User: The target is a bacterial ChrR-like cupin domain-containing protein.

Target sequence: MSLDRPPVPYHDLDLSEGWEQVPGGAPGVEQKMLSDVLDEEAKRGVRTRLIRFRPGTVAPDVFLHDYWEEVYLIEGTLIMGCDREGRGGSAHAAPGYACRPPGTPHGPFASPQGCLFFEIQYYA

Starting nanobody, numbered sequentially: EVQVVESGGGLVQPGGSLRLSCAASGFTFSFSSIKIGWYRQAPGNQHERVAIIFSNGVARYPDSVKGRFTISRDNAKNTGYLQMNSLKSEDTAVYYCAAKYGSYSKVKYWGQGTQVTVSS

Computed backbone of the complex, before any changes:
């Protein structure tokens, strides 16, 4: 089964600029898309991106999705399982890793100091 | 508010060509961050996706139109396009453009549709 994923040649990343608000995400949740051929209607493909939480970000939603998600916390601190105002939960400092099978609830999140993580989402 | 407007439909003979346009506006973020899909519906049928183009320019098509339809985008003009070649009578339908946010949400914004009729 082919992903039809074009190669992306090696290139430097500029982490100082070019961040985009994640569409539909909480204020302060930003992304840099590295490669995206994830097709949720066809249940095929893979997406890789960097995610940044700006300092003070609270992402109050709990997410469920039908694809696999792996995250690697590169820098900073991420609070997981807080309330909708970012209170409570467990704080995790980089480096960190999680692999979430389809249907695994995750969130809310908070990052008072900000954080950066790599994310890969895919159908198997 | 996000708006999507399709244009370019019409009557064309079998074997002919037509180019549809999808003008998008009202985004609070870059047009380059969204996926664009083209869908069609003939009377009595369910919607069928006939093309999708991802933010990085990769395009996919179902077998029914592969090789005949080409989706493209012009991010500077906030516009998507569907070039339809070698049209057949079975391509007759109302064509809809959808702007999709594929990150944490299944949010779609739909246009009103444009009629494509393929007949002699």
């Amino acid at each position: 089964m082919s992903l039809d994923r074009p190669p992306v040649p090696y290139h430097d990343l500029d982490l100082s600029e070019g961040w985009e608000q994640v569409p539909g995400g909480a204020p302060g949740v930003e992304q840099k898309m590295l490669s995206d051929v994830l097709d949720e209607e066809a249940k095929r493909g893979v997406r890789t991106r960097l995610i940044r939480f700006r300092p003070g970000t609270v992402a109050p939603d709990v997410f469920l999705h039908d694809y696999w998600e792996e995250v690697y916390l590169i820098e900073g601190t991420l609070i997981m399982g807080c309330d909708r105002e970012g209170r409570g939960g467990s704080a995790h400092a980089a480096p960190g890793y999680a692999c979430r099978p389809p249907g695994t609830p995750h969130g809310p999140f908070a990052s008072p100091q900000g954080c950066l993580f790599f994310e890969i989402q895919y159908y198997a | 508010e996000v708006q999507v407007v399709e244009s370019g439909g019409g009557l064309v003979q079998p074997g002919g060509s037509l180019r549809l346009s999808c003008a998008a506006s009202g985004f609070t973020f870059s047009f380059s961050s969204i996926k664009i899909g083209w869908y069609r519906q003939a009377p009595g049928n369910q919607h069928e996706r006939v093309a999708i183009i991802f933010s990085n320019g990769v395009a996919r098509y179902p077998d029914s139109v592969k090789g005949r339809f080409t989706i493209s985008r012009d991010n500077a003009k906030n516009t998507g396009y569907l070039q339809m070649n070698s049209l057949k009578s079975e391509d007759t339908a109302v064509y809809y453009c959808a702007a999709k946010y594929g990150s944490y949400s299944k949010v779609k914004y739909w246009g009103q549709g444009t009629q494509v009729t393929v007949s002699s």

Expert: Every structure and effect on binding here is a computational judgment from a predicted interface, not a measurement.

User: What does G102->S in CDR3 do?

Expert: Computed binding goes up. The glycine has no steady partner, whereas serine hydrogen-bonds to target D36, plausibly anchoring the loop. Nearby, binder S103 settles against target P23 and loses its hydrogen bond to target R49. This mutant becomes the running best.

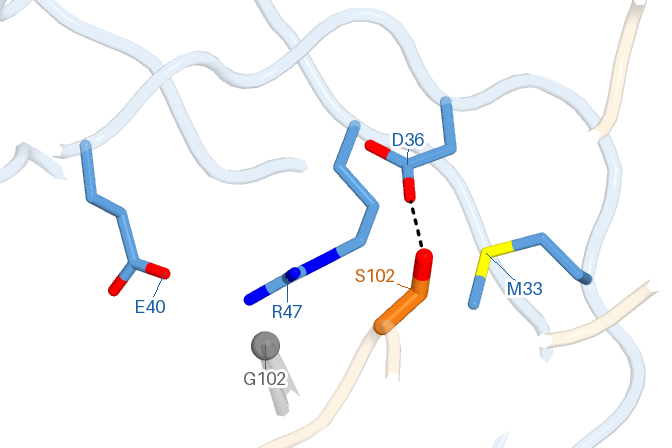
G102->S near target D36, E40 and R47, with the old side chain gray, the new one orange and target residues blue. Only one of the repeated predictions is pictured each time, with dashes for its possible hydrogen bonds; the description keeps to bonds found in a majority of the models.

User: And S103->W, next door?

Expert: It ranks far lower and is dropped. Serine rests against target P23 and hydrogen-bonds to its backbone. With tryptophan, no reliable binding arrangement emerges, which suggests too little room for the large ring.

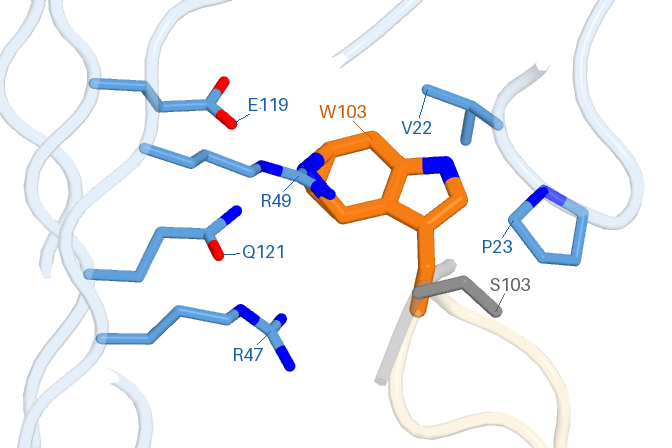
S103->W beside target P23, R47 and R49.

User: What about F29->Y in CDR1?

Expert: Computed binding is about unchanged. Either ring lies against target Q21 and P23, and the added hydroxyl finds no partner. The running best keeps phenylalanine.

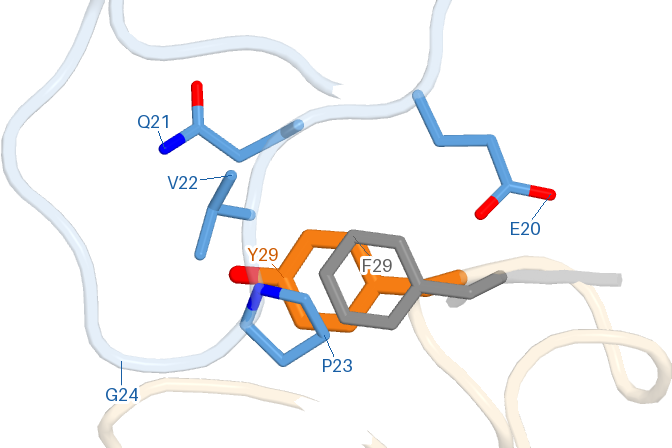
F29->Y with target Q21, P23 and G24.

User: How does Y104->R in CDR3 fare?

Expert: It ranks about the same and is not kept. Tyrosine contacts target V22 and F63 and hydrogen-bonds to target R49. Arginine retains the F63 contact but brings positive charge near that same R49. The contacts do not explain why this costs so little.

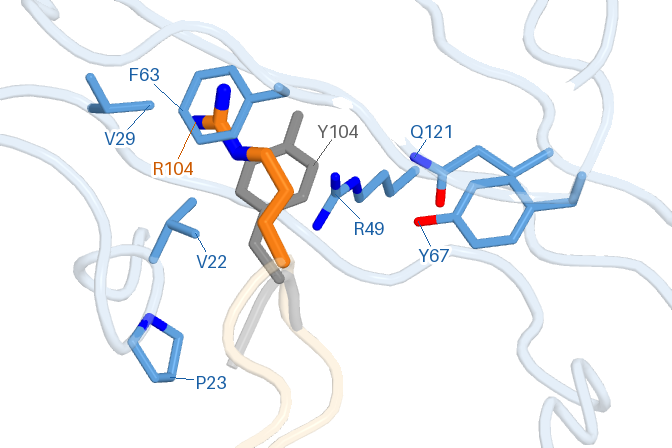
Y104->R among target V22, R49 and F63.

User: What happens with N56->L in CDR2?

Expert: There is a large predicted gain. Asparagine only grazes target S35, D36 and V37, while leucine packs against the target strand at M33, L34 and S35. Burying a nonpolar side chain there probably drives the improvement. Binder S55 also gains a hydrogen bond to target D36, although binder K35 loses its salt bridge to that residue. The leucine carries forward.

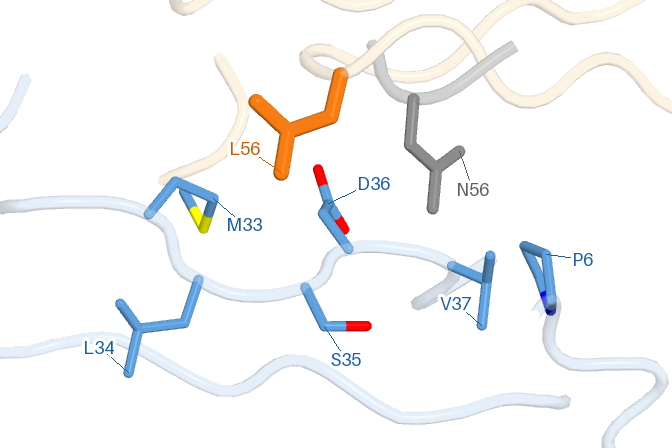
N56->L alongside target M33, L34 and S35.

User: Suppose F29->M/S32->N/R60->N come together?

Expert: Computed binding stays roughly level, so none is kept. In CDR1, methionine covers target Q21 and P23 as phenylalanine does, and either residue at 32 merely brushes target E20. In CDR2, arginine hydrogen-bonds to the backbone of target L3 and D4, while asparagine keeps the D4 bond and leans on L3. Similar contacts may explain the similar result.

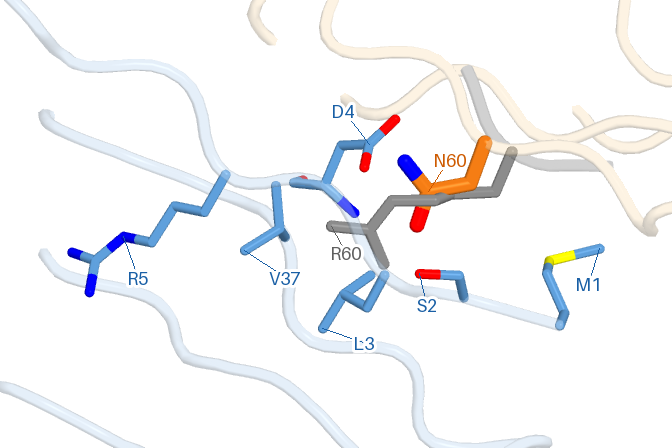
R60->N near target L3 and D4.

User: What about F29->Y/K100->R?

Expert: This mutant is predicted to bind more tightly and becomes the running best. Tyrosine keeps the contacts with target Q21 and P23 and now hydrogen-bonds to the backbone of target G24. In CDR3, arginine preserves lysine's salt bridge to target E40 and adds packing against it. The tyrosine alone is neutral in the earlier background, hinting that arginine matters, but no mutant tests arginine separately.

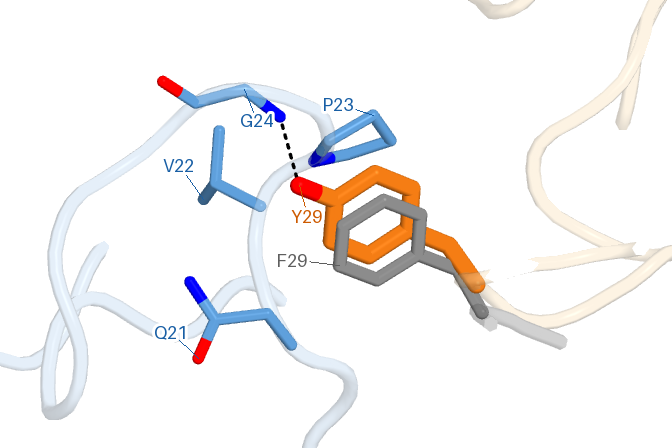
F29->Y beside target Q21, P23 and G24.

User: And F54->H/Y104->N?

Expert: Computed binding goes down sharply, and both mutations are discarded. In CDR2, phenylalanine spans target D36 through D39, whereas the smaller, more polar histidine misses L38. Asparagine at 104 trades tyrosine's current packing on target F63 and H65 for a hydrogen bond to target Y67. Binder S55 also loses its backbone hydrogen bond to target D36. Reduced packing at either site could be responsible.

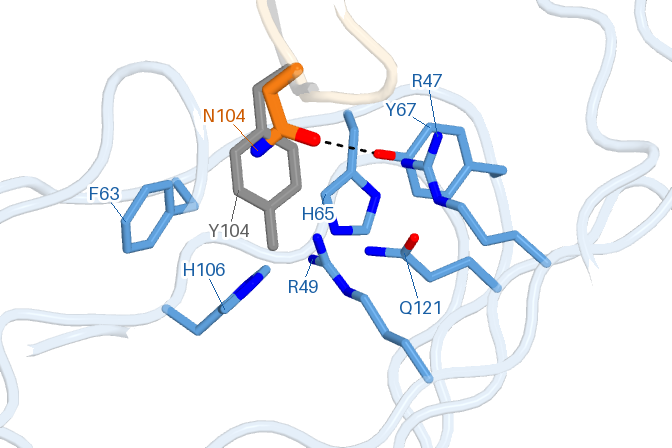
Y104->N among target F63, H65 and Y67.

User: What does S103->G do?

Expert: The ranking hardly moves, so serine stays. Glycine gives up close contact with target P23, but binder Y104 gains a backbone hydrogen bond to that proline, and the backbone of binder S102 bonds to target Q31. These adjustments may compensate for the missing side chain.

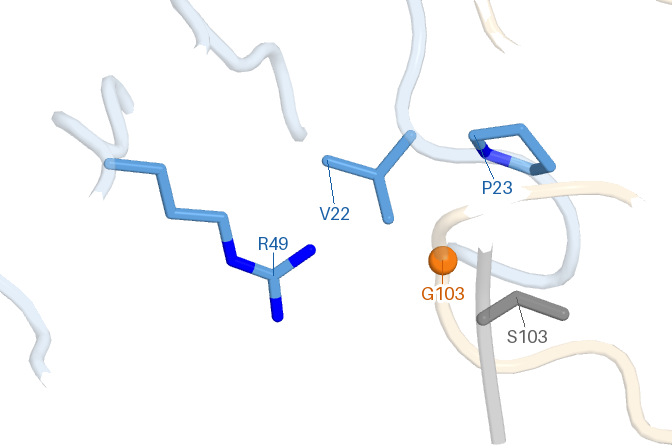
S103->G with target V22, P23 and R49.

User: How about S55->Q in CDR2?

Expert: It is expected to be a weaker binder and is set aside. Serine holds target D36 through both backbone and side chain. Glutamine instead hydrogen-bonds to target E20 and touches target M33, while binder S32 loses its bond to E20 and binder S102 its bond to D36. The new contacts apparently cannot replace that network.

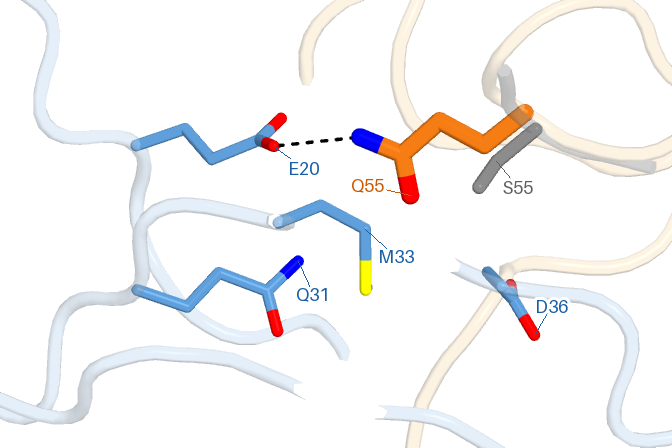
S55->Q near target E20, M33 and D36.

User: What comes of S33->M/Y104->E/K108->R?

Expert: The mutant ranks higher, and all three mutations join the running best. In CDR1, methionine exchanges serine's hydrogen bond to target E20 for packing across target E20, P23 and Q31. Glutamate at 104 gives up aromatic packing for a salt bridge to target R49 and a hydrogen bond to target Q121, despite the target's acidic E69 and E119 nearby. Arginine at 108 in CDR3 maintains the salt bridge to target E41. The added packing and charge pairing could both help, but their shares cannot be separated.

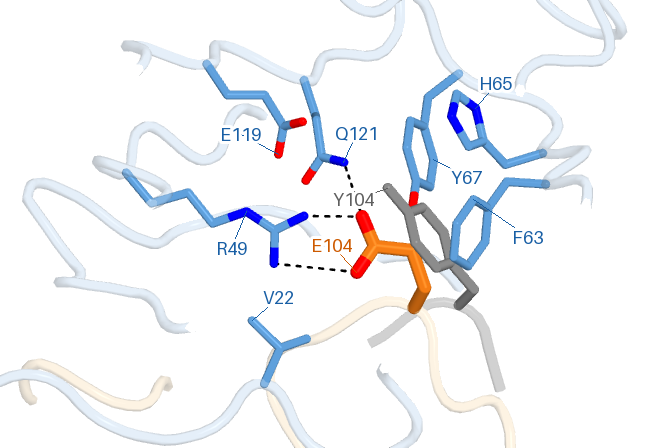
Y104->E among target R49, E119 and Q121.

User: What if S103->E follows?

Expert: That brings a predicted loss, so serine remains. Glutamate forms salt bridges with target R47 and R49 but abandons serine's contacts with target P23. Binder S102 also loses its bonds to target Q31 and D36, suggesting that accommodating the longer side chain disturbs the loop despite the matching charges.

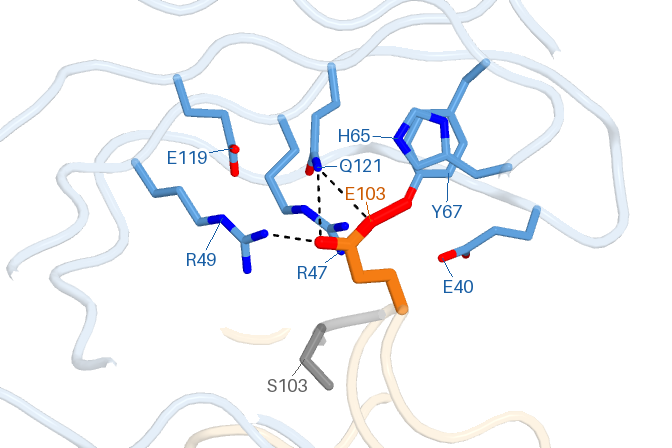
S103->E beside target R47 and R49.

User: And S103->H?

Expert: It is predicted to bind much more weakly and is not retained. Histidine still touches target P23 but lacks serine's hydrogen bond to its backbone. Binder M33 and S102 lose contacts with target Q31, and binder S55 loses its backbone bond to target D36. Extra bulk here again seems to unsettle other contacts.

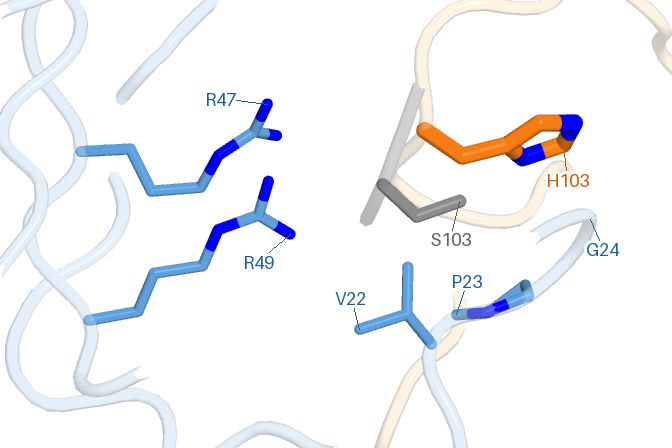
S103->H near target P23, R47 and R49.

User: What does S105->Y do, further along CDR3?

Expert: Computed binding goes down, leaving the running best as it is. Tyrosine presses against target P23, which serine only skims, but binder M33 and S102 both lose their hold on target Q31. The added packing may cost more than it supplies.

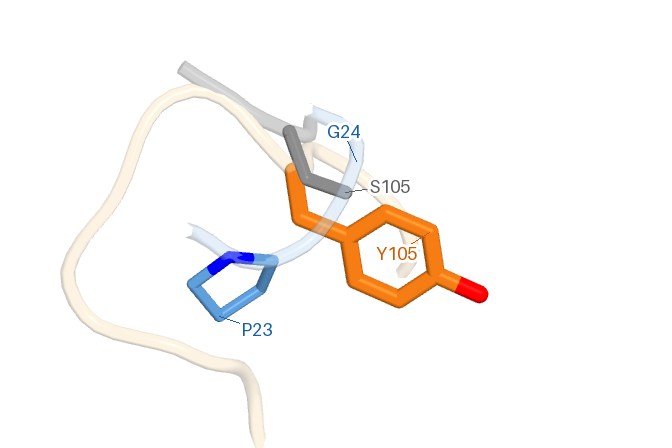
S105->Y with target P23 and G24.

User: How does S102->I/S103->M/K106->I fare?

Expert: The predicted loss is large, and none carries forward. Isoleucine at 102 touches target M33 and has a backbone bond to target R47, but lacks serine's bonds to target Q31 and D36. Methionine at 103 lies against target P23 and R49 without serine's hydrogen bond. Position 106 goes from grazing target L64 to having no stable partner. Binder E104 also loses its salt bridge. Together, these nonpolar replacements appear to dismantle the loop's polar network.

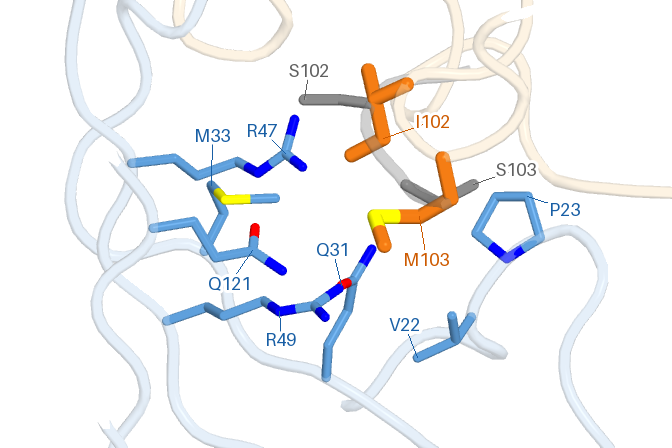
S102->I/S103->M among target P23, Q31, M33 and R49.

User: What about S30->Y in CDR1?

Expert: It ranks lower and is not adopted. Tyrosine packs against target E20, which serine scarcely reaches. Nothing else is lost, so the contacts leave this result unexplained.

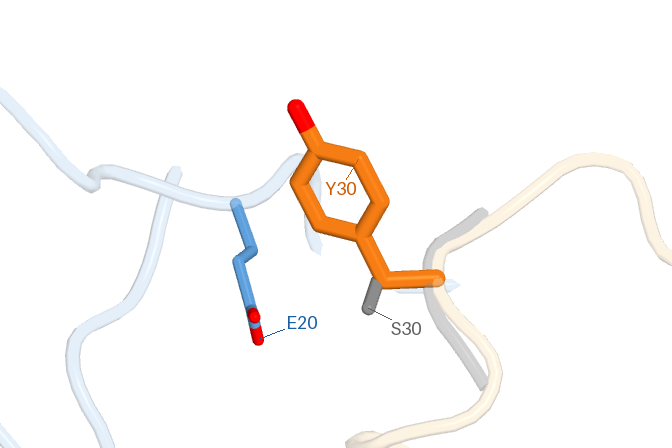
S30->Y beside target E20.

User: Which design is best overall?

Expert: The one carrying F29->Y/S33->M/N56->L/K100->R/G102->S/Y104->E/K108->R, which is expected to be a far stronger binder than the starting nanobody.

Its sequence: EVQVVESGGGLVQPGGSLRLSCAASGFTYSFSMIKIGWYRQAPGNQHERVAIIFSLGVARYPDSVKGRFTISRDNAKNTGYLQMNSLKSEDTAVYYCAARYSSESKVRYWGQGTQVTVSS

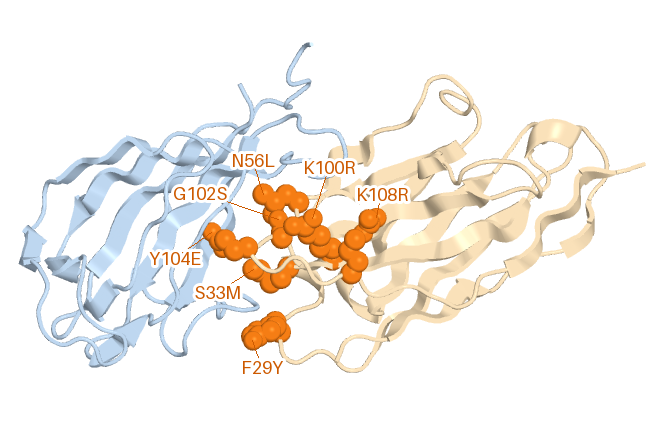
The whole final complex, with the target pale blue, the binder pale orange and side chains that differ from the start as orange spheres.

User: What does this target want from a binder?

Expert: The predictions favor nonpolar packing from CDR2, most clearly leucine at 56 against the target's M33 to S35 strand, alongside binder F54 over target D36 to D39. They also favor serines at binder positions 55 and 102, both hydrogen-bonding to target D36.

The best design covers target P23 with binder Y29 and M33, pairs binder R100 and R108 with target E40 and E41, and sets binder E104 against target R49. Support for these comes from combined mutations, and positions 29 and 104 tolerate some variety.

Binder position 103 does best small, as serine or glycine. The predictions disfavor larger residues there, tyrosine at binder positions 30 or 105, and new contacts made at the expense of the hydrogen bonds to target Q31 and D36.